Designing a minibinder against a bacterial NIPSNAP domain-containing protein

The target is a NIPSNAP domain-containing protein from bacteria.

Target sequence: MIIFQRTASIAPGKAGPALAFAHEIAKTFKAMTSLDLTVMMPVGGNPNRVAWRASYKDLAQMDEMTMKMMSDKNYMSQVASAADLFIPGSVNDEIWRTV

Starting binder sequence: SIESPELKEKYEKLADFIESNPDAYRLNKDDPERAKNDKEALYALLILSKIYAAMAKLYGEISDEDIERYEKLIEEASKELKKEQ

Backbone model:
């Protein structure tokens, strides 16, 4: 199984809108893929972060779902409207394989 | 490991592009090094590169010419990788 996780740092004063955006992205992802995208907040460490996590059968499924999301005008519009919610350059993406 | 000369060539061109534009593609700075030796890591890098190209295009962070070149490099490396699967 493949795990994707994105973490991003929230811009000053943007915690409410950033969390709302994170949930809107999770709703859009579920509607388009039938897969779950889990929204997470830190319990420890830097408090001004949010994370998203998805599970895929394999990299081929991840590739297919990623291409589907990025071809969707509504999803891309949601992402575009969020440009000011996060610290520039703070996105960190990781891809894991379960063993 | 990556043993195909054609795949290695396409990968190296993609990696050079990424390294020349680090601010536009900084999702995981370790991926190019791991991808040199691991087909799964290369596939993961290609998926991330597609995401990053779309984001750069969305925010206008690189020229239309550079985004087109990036997308072509991703496609070419992806095609060669599929031949080895």
């Amino acid at each position: 199984m493949i795990i994707f996780q994105r973490t991003a740092s929230i811009a000053p004063g943007k915690a409410g809108p950033a969390l709302a955006f994170a949930h809107e992205i999770a709703k859009t992802f579920k509607a388009m893929t039938s897969l779950d995208l889990t929204v997470m907040m830190p319990v420890g460490g830097n408090p001004n972060r949010v994370a998203w996590r998805a599970s895929y059968k394999d990299l081929a499924q991840m590739d297919e779902m990623t291409m589907k999301m990025m071809s969707d005008k509504n999803y891309m519009s949601q992402v575009a409207s969020a440009a000011d919610l996060f610290i520039p350059g703070s996105v960190n993406d990781e891809i894991w394989r379960t063993v | 490991s990556i043993e195909s000369p054609e795949l290695k060539e396409k990968y190296e061109k993609l990696a050079d592009f990424i390294e020349s534009n680090p601010d536009a593609y900084r999702l995981n700075k370790d991926d190019p090094e791991r991808a040199k030796n691991d087909k799964e890591a290369l596939y993961a890098l290609l998926i991330l590169s597609k995401i990053y190209a779309a984001m750069a295009k969305l925010y206008g962070e690189i020229s239309d010419e550079d985004i087109e070149r990036y997308e072509k490099l991703i496609e070419e490396a992806s095609k060669e990788l599929k031949k080895e699967q």

All structures and effects on binding described here are computed predictions, and none has been measured.

Q: Does the binder mutant A44Y represent an improvement in predicted binding over the starting design?

A: No, it is a large regression. A44, on the binder's helix 3, just grazes the target's L59 and I95. With tyrosine there, the binder can no longer be placed reliably on the target. A likely reading is that the space fits a methyl group and has no room for a ring. The starting sequence remains the working design.

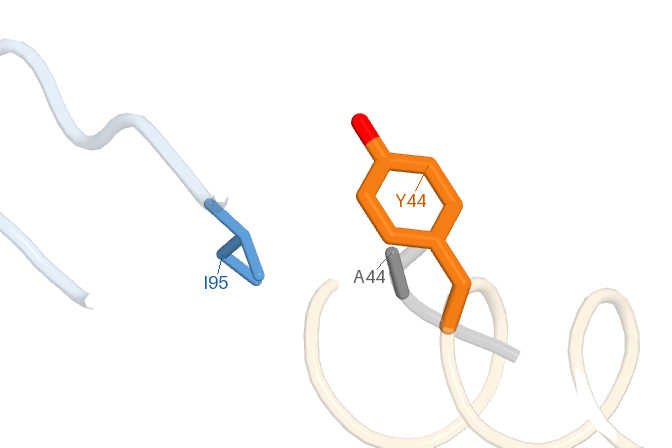
The A44Y swap beside target I95, with the old side chain in gray, the new one in orange and the target in blue. Throughout, dashed lines are the polar contacts of just the one model drawn; the discussion ignores those that don't recur across predictions.

Q: Is I47W predicted to weaken or strengthen binding?

A: It is predicted to weaken it greatly. On helix 3, the binder's I47 nestles among L59, M62, D63 and T66 of a target helix. The mutant has no dependable bound arrangement. Tryptophan is also hydrophobic, so the trouble is probably its broad, rigid ring in a site that isoleucine already fills. I47 stays.

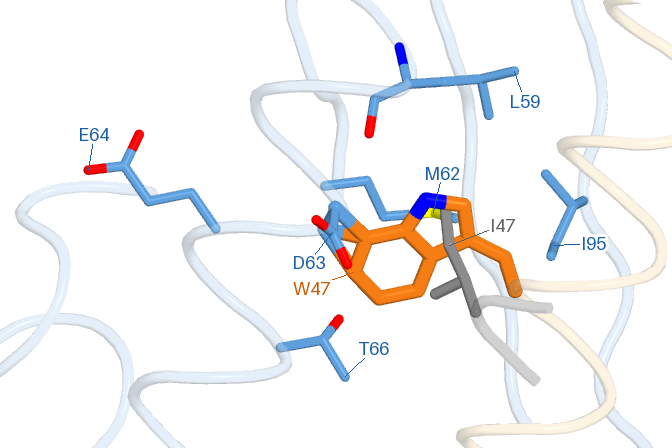
I47W among target L59, M62, D63, T66 and I95.

Q: How does D16E/M55E look for binding?

A: Promising: predicted binding improves. Binder position 16, on helix 1, makes no lasting contact with the target before or after. On helix 3, M55 rests against target V79, whereas E55 forms a salt bridge, a pairing of opposite charges, with target R6. The binder's Y59 also settles against V79. A long polar side chain may suit position 55 better than a hydrophobic one, though this mutant cannot divide the credit between its swaps. Both enter the working design.

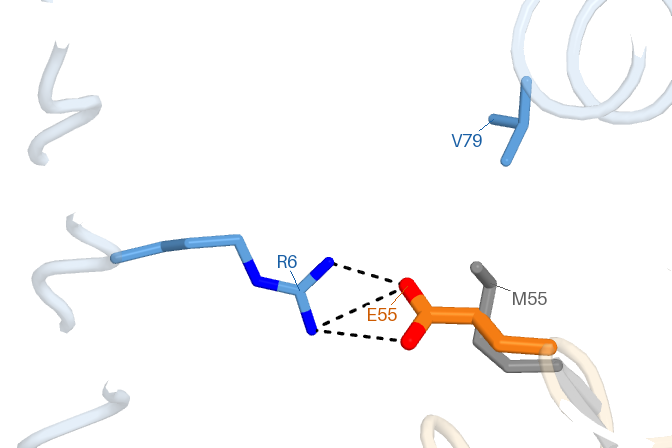
M55E with target R6 and V79.

Q: Would R26K/I47Y be expected to bind less well than the working design?

A: Yes, far less well in the prediction. R26 lies in a binder loop with no regular target contact, while I47 fits against the target's L59, M62, D63 and T66. No trustworthy complex emerges for the mutant. The swaps are not separated here, but the resemblance to I47W suggests that an aromatic ring crowds position 47. Neither is kept.

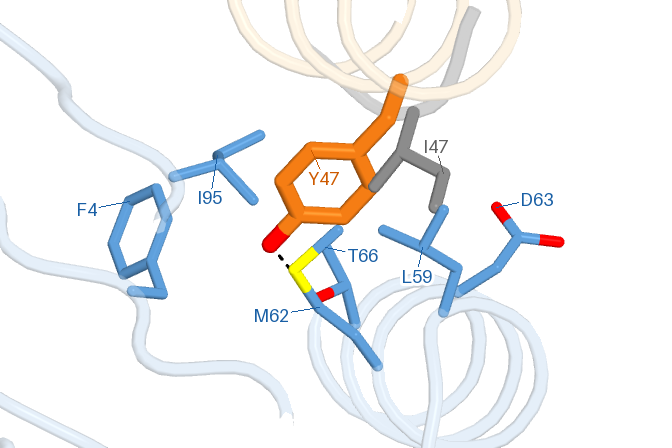
I47Y surrounded by target F4, L59, M62, D63, T66 and I95.

Q: How is predicted binding affected by I51M?

A: It isn't, really. I51 on the binder's helix 3 leans on target T66 and M70. Methionine preserves those contacts and reaches target F4, which the binder's L48 now touches too. A flexible hydrophobic chain seems an adequate substitute for a branched one here, but the added contact brings no clear gain. The working design keeps I51.

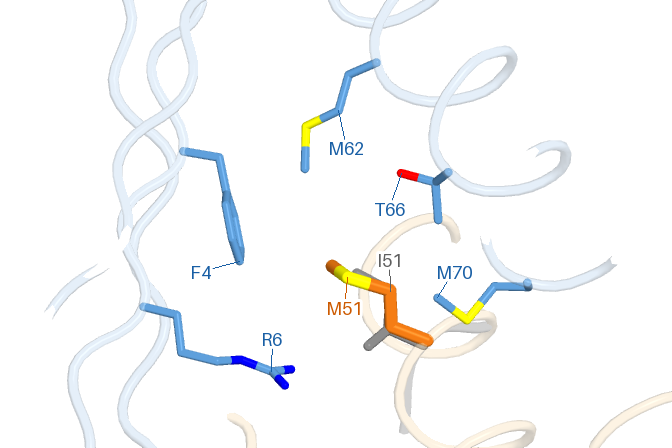
I51M near target F4, T66 and M70.

Q: Tell me if L48K/E55K compromises binding.

A: No, predicted binding stays about the same. Both swaps are on helix 3. Like leucine, K48 lies against target D93 and I95, and it adds a hydrogen bond to the D93 backbone. K55 loses the salt bridge to target R6 and finds no other partner, while binder I47 loses touch with target T66. Either the swaps offset each other or the bridge is dispensable. Neither is carried forward.

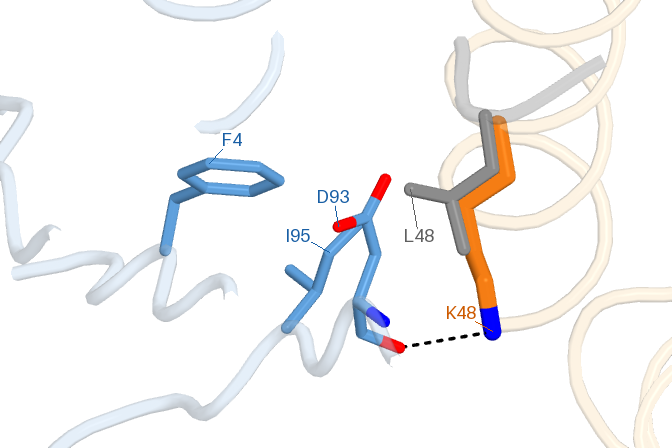
L48K with target F4, D93 and I95.

Q: Does Y59F represent an improvement in binding?

A: No; modelled binding is neither better nor worse. The binder's Y59, on helix 3, hydrogen bonds to the backbone of target V79 and sits against V79, A80 and A83. Phenylalanine retains the packing but lacks the hydroxyl for that bond. The bond appears to add little, perhaps because water can satisfy the same groups. Y59 is retained.

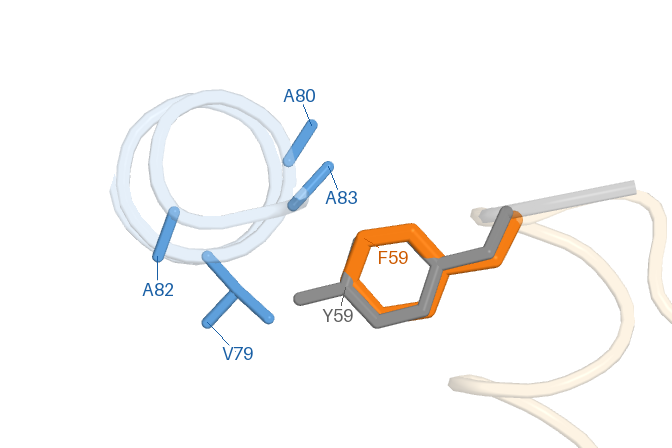
Y59F beside target V79, A80 and A83.

Q: Does E61R weaken or strengthen binding?

A: It weakens predicted binding. E61 sits in a binder loop and has no persistent contact with the target, and arginine there only brushes target A83. Reversing the charge could disturb the loop or its electrostatic surroundings, but the contacts do not explain the loss. The swap is dropped.

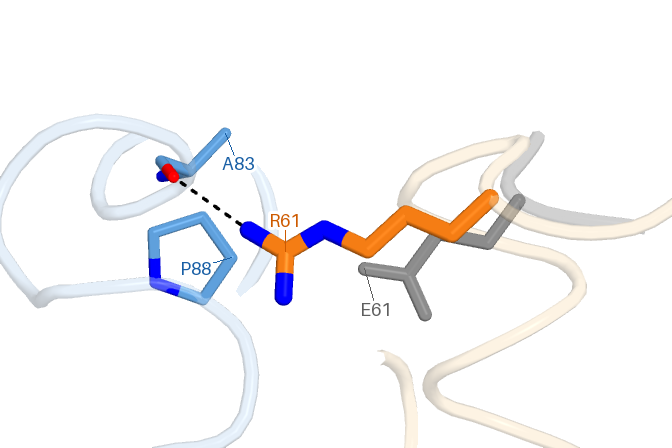
E61R with target A83 and P88.

Q: How does L27F look for binding?

A: Unremarkable, with computed binding essentially unchanged. Position 27 is in a binder loop, where neither leucine nor phenylalanine engages the target. With no partner for the larger ring, a neutral result is unsurprising. The working design keeps L27.

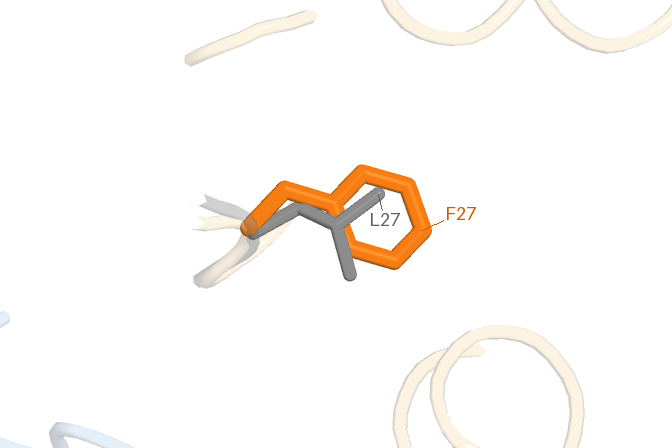
L27F on the binder, with no target residue near enough to draw.

Q: Would E40I bind less well than the working design?

A: Yes, it is predicted to bind much less well. E40, on the binder's helix 3, lies along target R97 and forms a salt bridge with it. Isoleucine has no charge to offer and only skims R97 and target L59.

The whole binder also shifts. Its A44 gains contact with target I95 and its K82 pairs with target D63, but its I47 leaves target T66, and its Y59 loses both the hydrogen bond and the packing with target V79. This suggests that the pairing with R97 helps hold helix 3 in place. E40 stays.

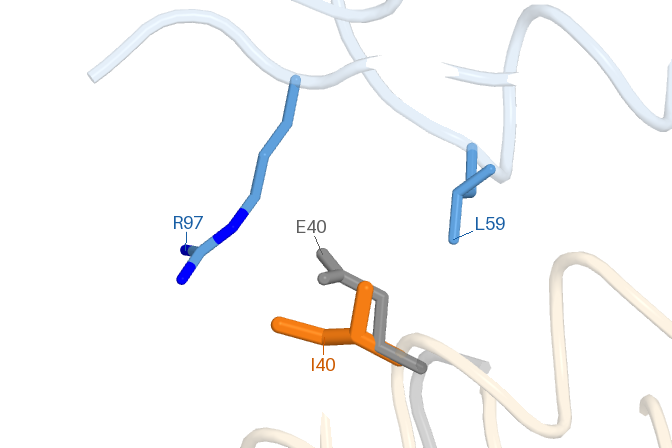
E40I next to target L59 and R97.

Q: How is binding affected by L48K alone?

A: Hardly at all, according to the prediction. Lysine again keeps leucine's contacts with target D93 and I95 and hydrogen bonds to the D93 backbone, while binder A44 settles against I95. The hydrocarbon stem of lysine can plausibly stand in for leucine. Since L48K is neutral alone, it probably hides no large cost from E55K in the earlier pair. The working design retains L48.

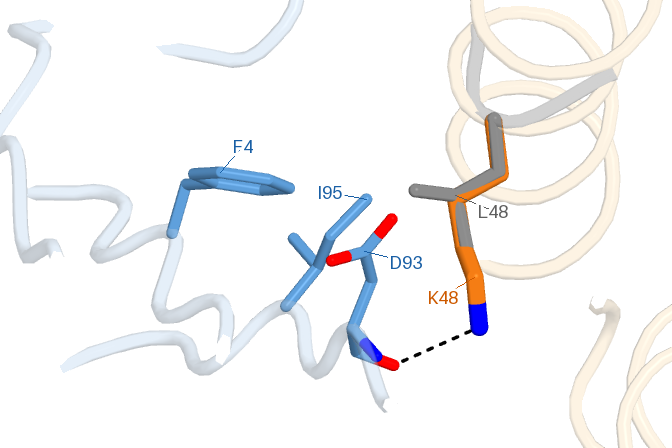
The single L48K swap beside target F4, D93 and I95.

Q: Tell me if Y59A compromises binding.

A: No, predicted binding is intact. Alanine gives up the binder's hydrogen bond to the target V79 backbone, along with the ring's contacts with V79, A80 and A83. Taken with Y59F, this implies that position 59 contributes little, however well connected it looks. With no gain from the swap, Y59 stays.

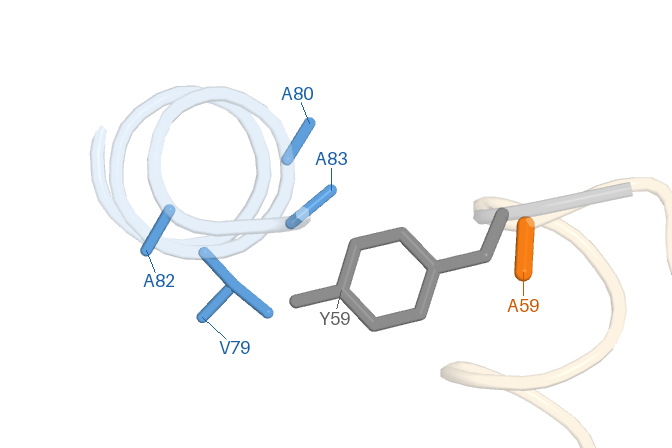
Y59A with target V79, A80 and A83.

Q: Does A44D represent an improvement in binding?

A: No, the prediction is a severe regression. Where the binder's alanine lightly meets target L59 and I95, aspartate leaves the bound arrangement uncertain. It is much smaller than tyrosine but still larger than alanine, and burying its charge between hydrophobic side chains is likely to be costly. A44 is kept.

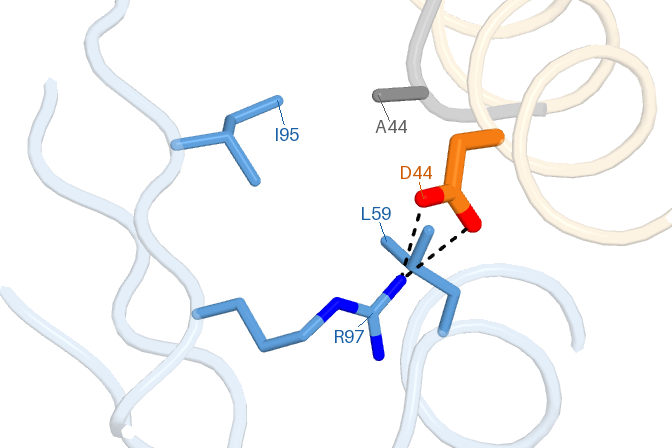
A44D near target L59, I95 and R97.

Q: Does A44I/E55N weaken or strengthen binding?

A: It sharply weakens predicted binding. In the working design, A44 sits close to target L59 and I95, and E55 pairs with target R6. The mutant cannot be positioned with confidence, so its contacts are unknown. Either swap could contribute, although the other results at position 44 suggest that even a hydrophobic replacement may be too big. Both are discarded.

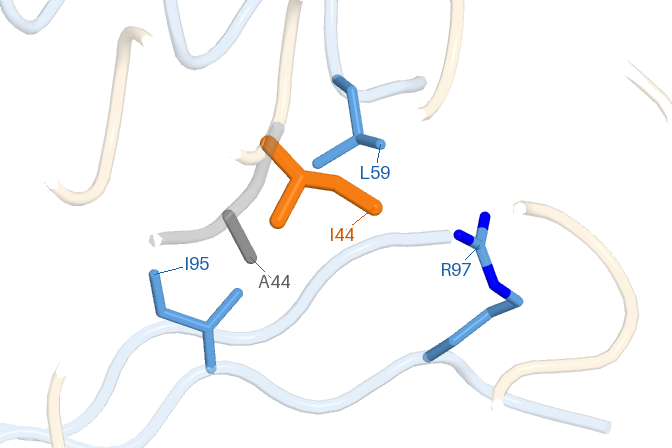
A44I with target L59, I95 and R97.

Q: How does Y52K/E55W look for binding?

A: Poor; modelled binding deteriorates. Y52, on the binder's helix 3, touches and hydrogen bonds to target D93, and lysine does neither. W55 trades the salt bridge to target R6 for contact with target V91. The binder shifts, drawing its I47 off target T66 and loosening its Y59 from target V79. Lost polar contacts and the bulk of tryptophan are both plausible causes, and this pair cannot distinguish them. Neither swap is adopted.

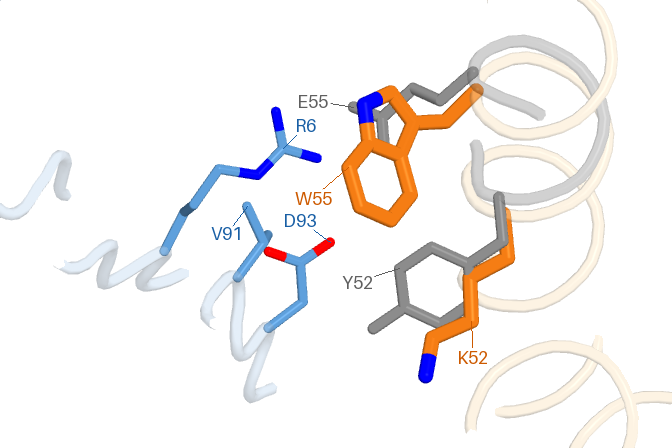
Y52K/E55W beside target R6, V91 and D93.

Q: Would E55D bind less well than the working design?

A: Yes, its predicted binding is far poorer. Aspartate still forms the salt bridge with target R6, but the binder's Y52 loses its hydrogen bond and packing with target D93. Aspartate is one carbon shorter than glutamate, so reaching R6 may require an adjustment that pulls Y52 away. Keeping the charge is evidently not enough, and E55 stays.

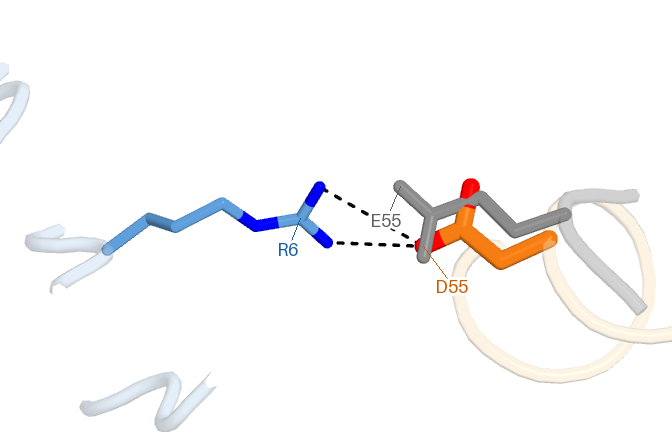
E55D with target R6.

Q: How is predicted binding affected by E55M/R69E?

A: Negatively. Restoring methionine at binder position 55 replaces the bridge to target R6 with a faint touch on target V79, and binder Y59 slips off target A80. Position 69, on the binder's helix 4, has no stable target contact with either charge. The result agrees with a preference for glutamate over methionine at 55, though both comparisons include another swap. The working design is unchanged.

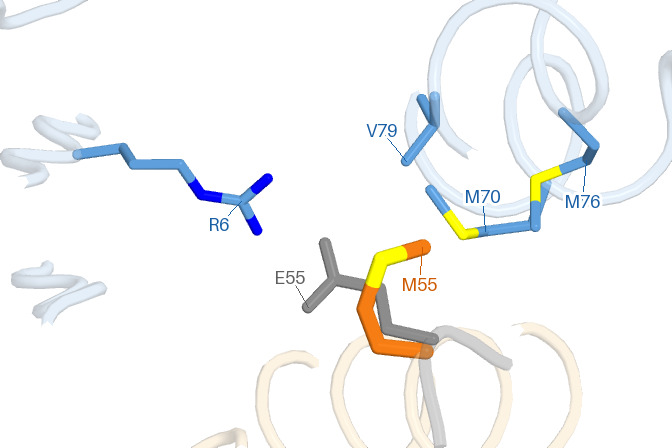
E55M among target R6, M70, M76 and V79.

Q: Tell me if P32V compromises binding.

A: It doesn't; it strengthens predicted binding. Position 32, on the binder's helix 2, makes no sustained target contact as proline or valine. Elsewhere, binder Y59 loses its packing against target V79 and A80, so the contacts do not account for the gain. Removing proline's backbone constraint might help the binder's own fold, but that is conjecture. P32V joins the working design.

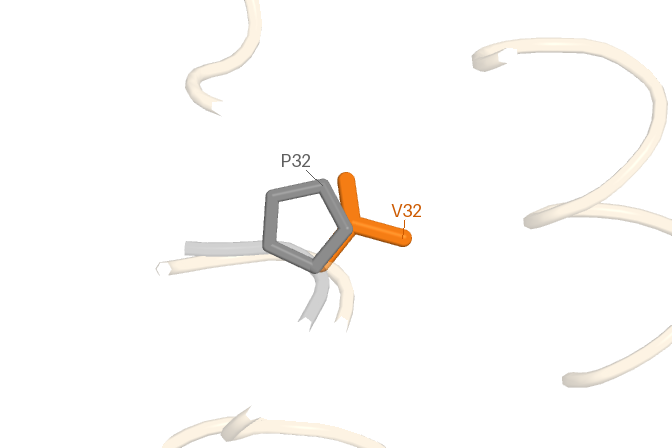
P32V on the binder, with no target residue within drawing range.

Q: Does I2L/D23V represent an improvement in binding?

A: No; expected binding is about level with the working design. Both positions are in binder loops, and neither engages the target before or after. One swap reshapes a hydrophobic side chain and the other removes a charge, with no evident consequence for the interface. Neither is kept.

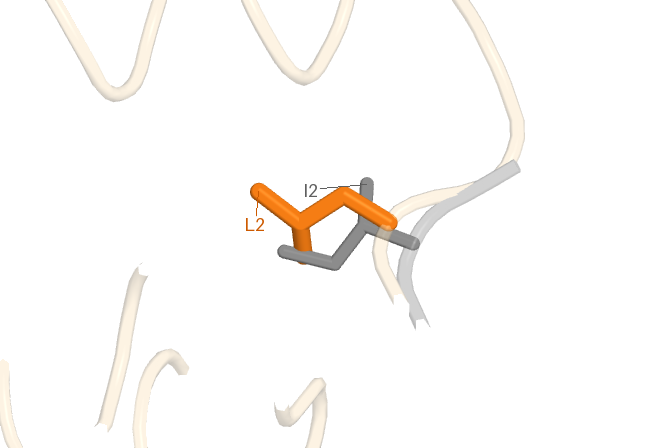
I2L on the binder, with no target residue close enough to show.

The best design overall is the starting binder with D16E/P32V/M55E. It is predicted to bind far better than the start, and its interface is modelled with confidence.

Final binder sequence: SIESPELKEKYEKLAEFIESNPDAYRLNKDDVERAKNDKEALYALLILSKIYAAEAKLYGEISDEDIERYEKLIEEASKELKKEQ

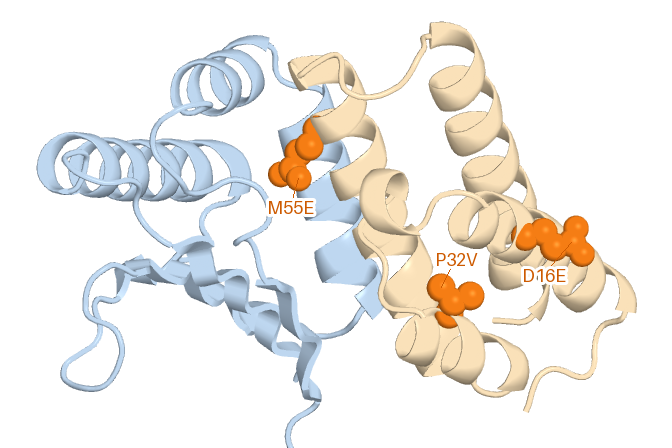
The final complex, with the target in pale blue, the binder in pale orange and the D16E/P32V/M55E side chains as orange spheres.

For this target, the predictions favor a binder whose helix 3 presents a closely fitted hydrophobic center with polar partners around it. The center calls for a very small residue at binder position 44, facing target L59 and I95, and isoleucine at 47, against target L59, M62, D63 and T66. The binder's L48, I51, A54 and L58 extend this surface over target I95, T66, M70, M76, V79 and A80. Lysine at 48 and methionine at 51 are tolerated, and Y59 is dispensable.

Around the center, the predictions favor glutamate at binder position 40 for target R97, tyrosine at 52 for target D93, and a long polar side chain at 55. Glutamate there pairs with target R6, although lysine does about as well alongside L48K. The binder's Y43 and K50 both engage target D63, but like A54 and L58 they are untested. Away from the interface, valine is favored over proline at 32.

The swaps to avoid, on these predictions, are added bulk or charge at binder position 44, aromatic rings at 47, a hydrophobic replacement for E40, the shorter aspartate at 55 and arginine at 61.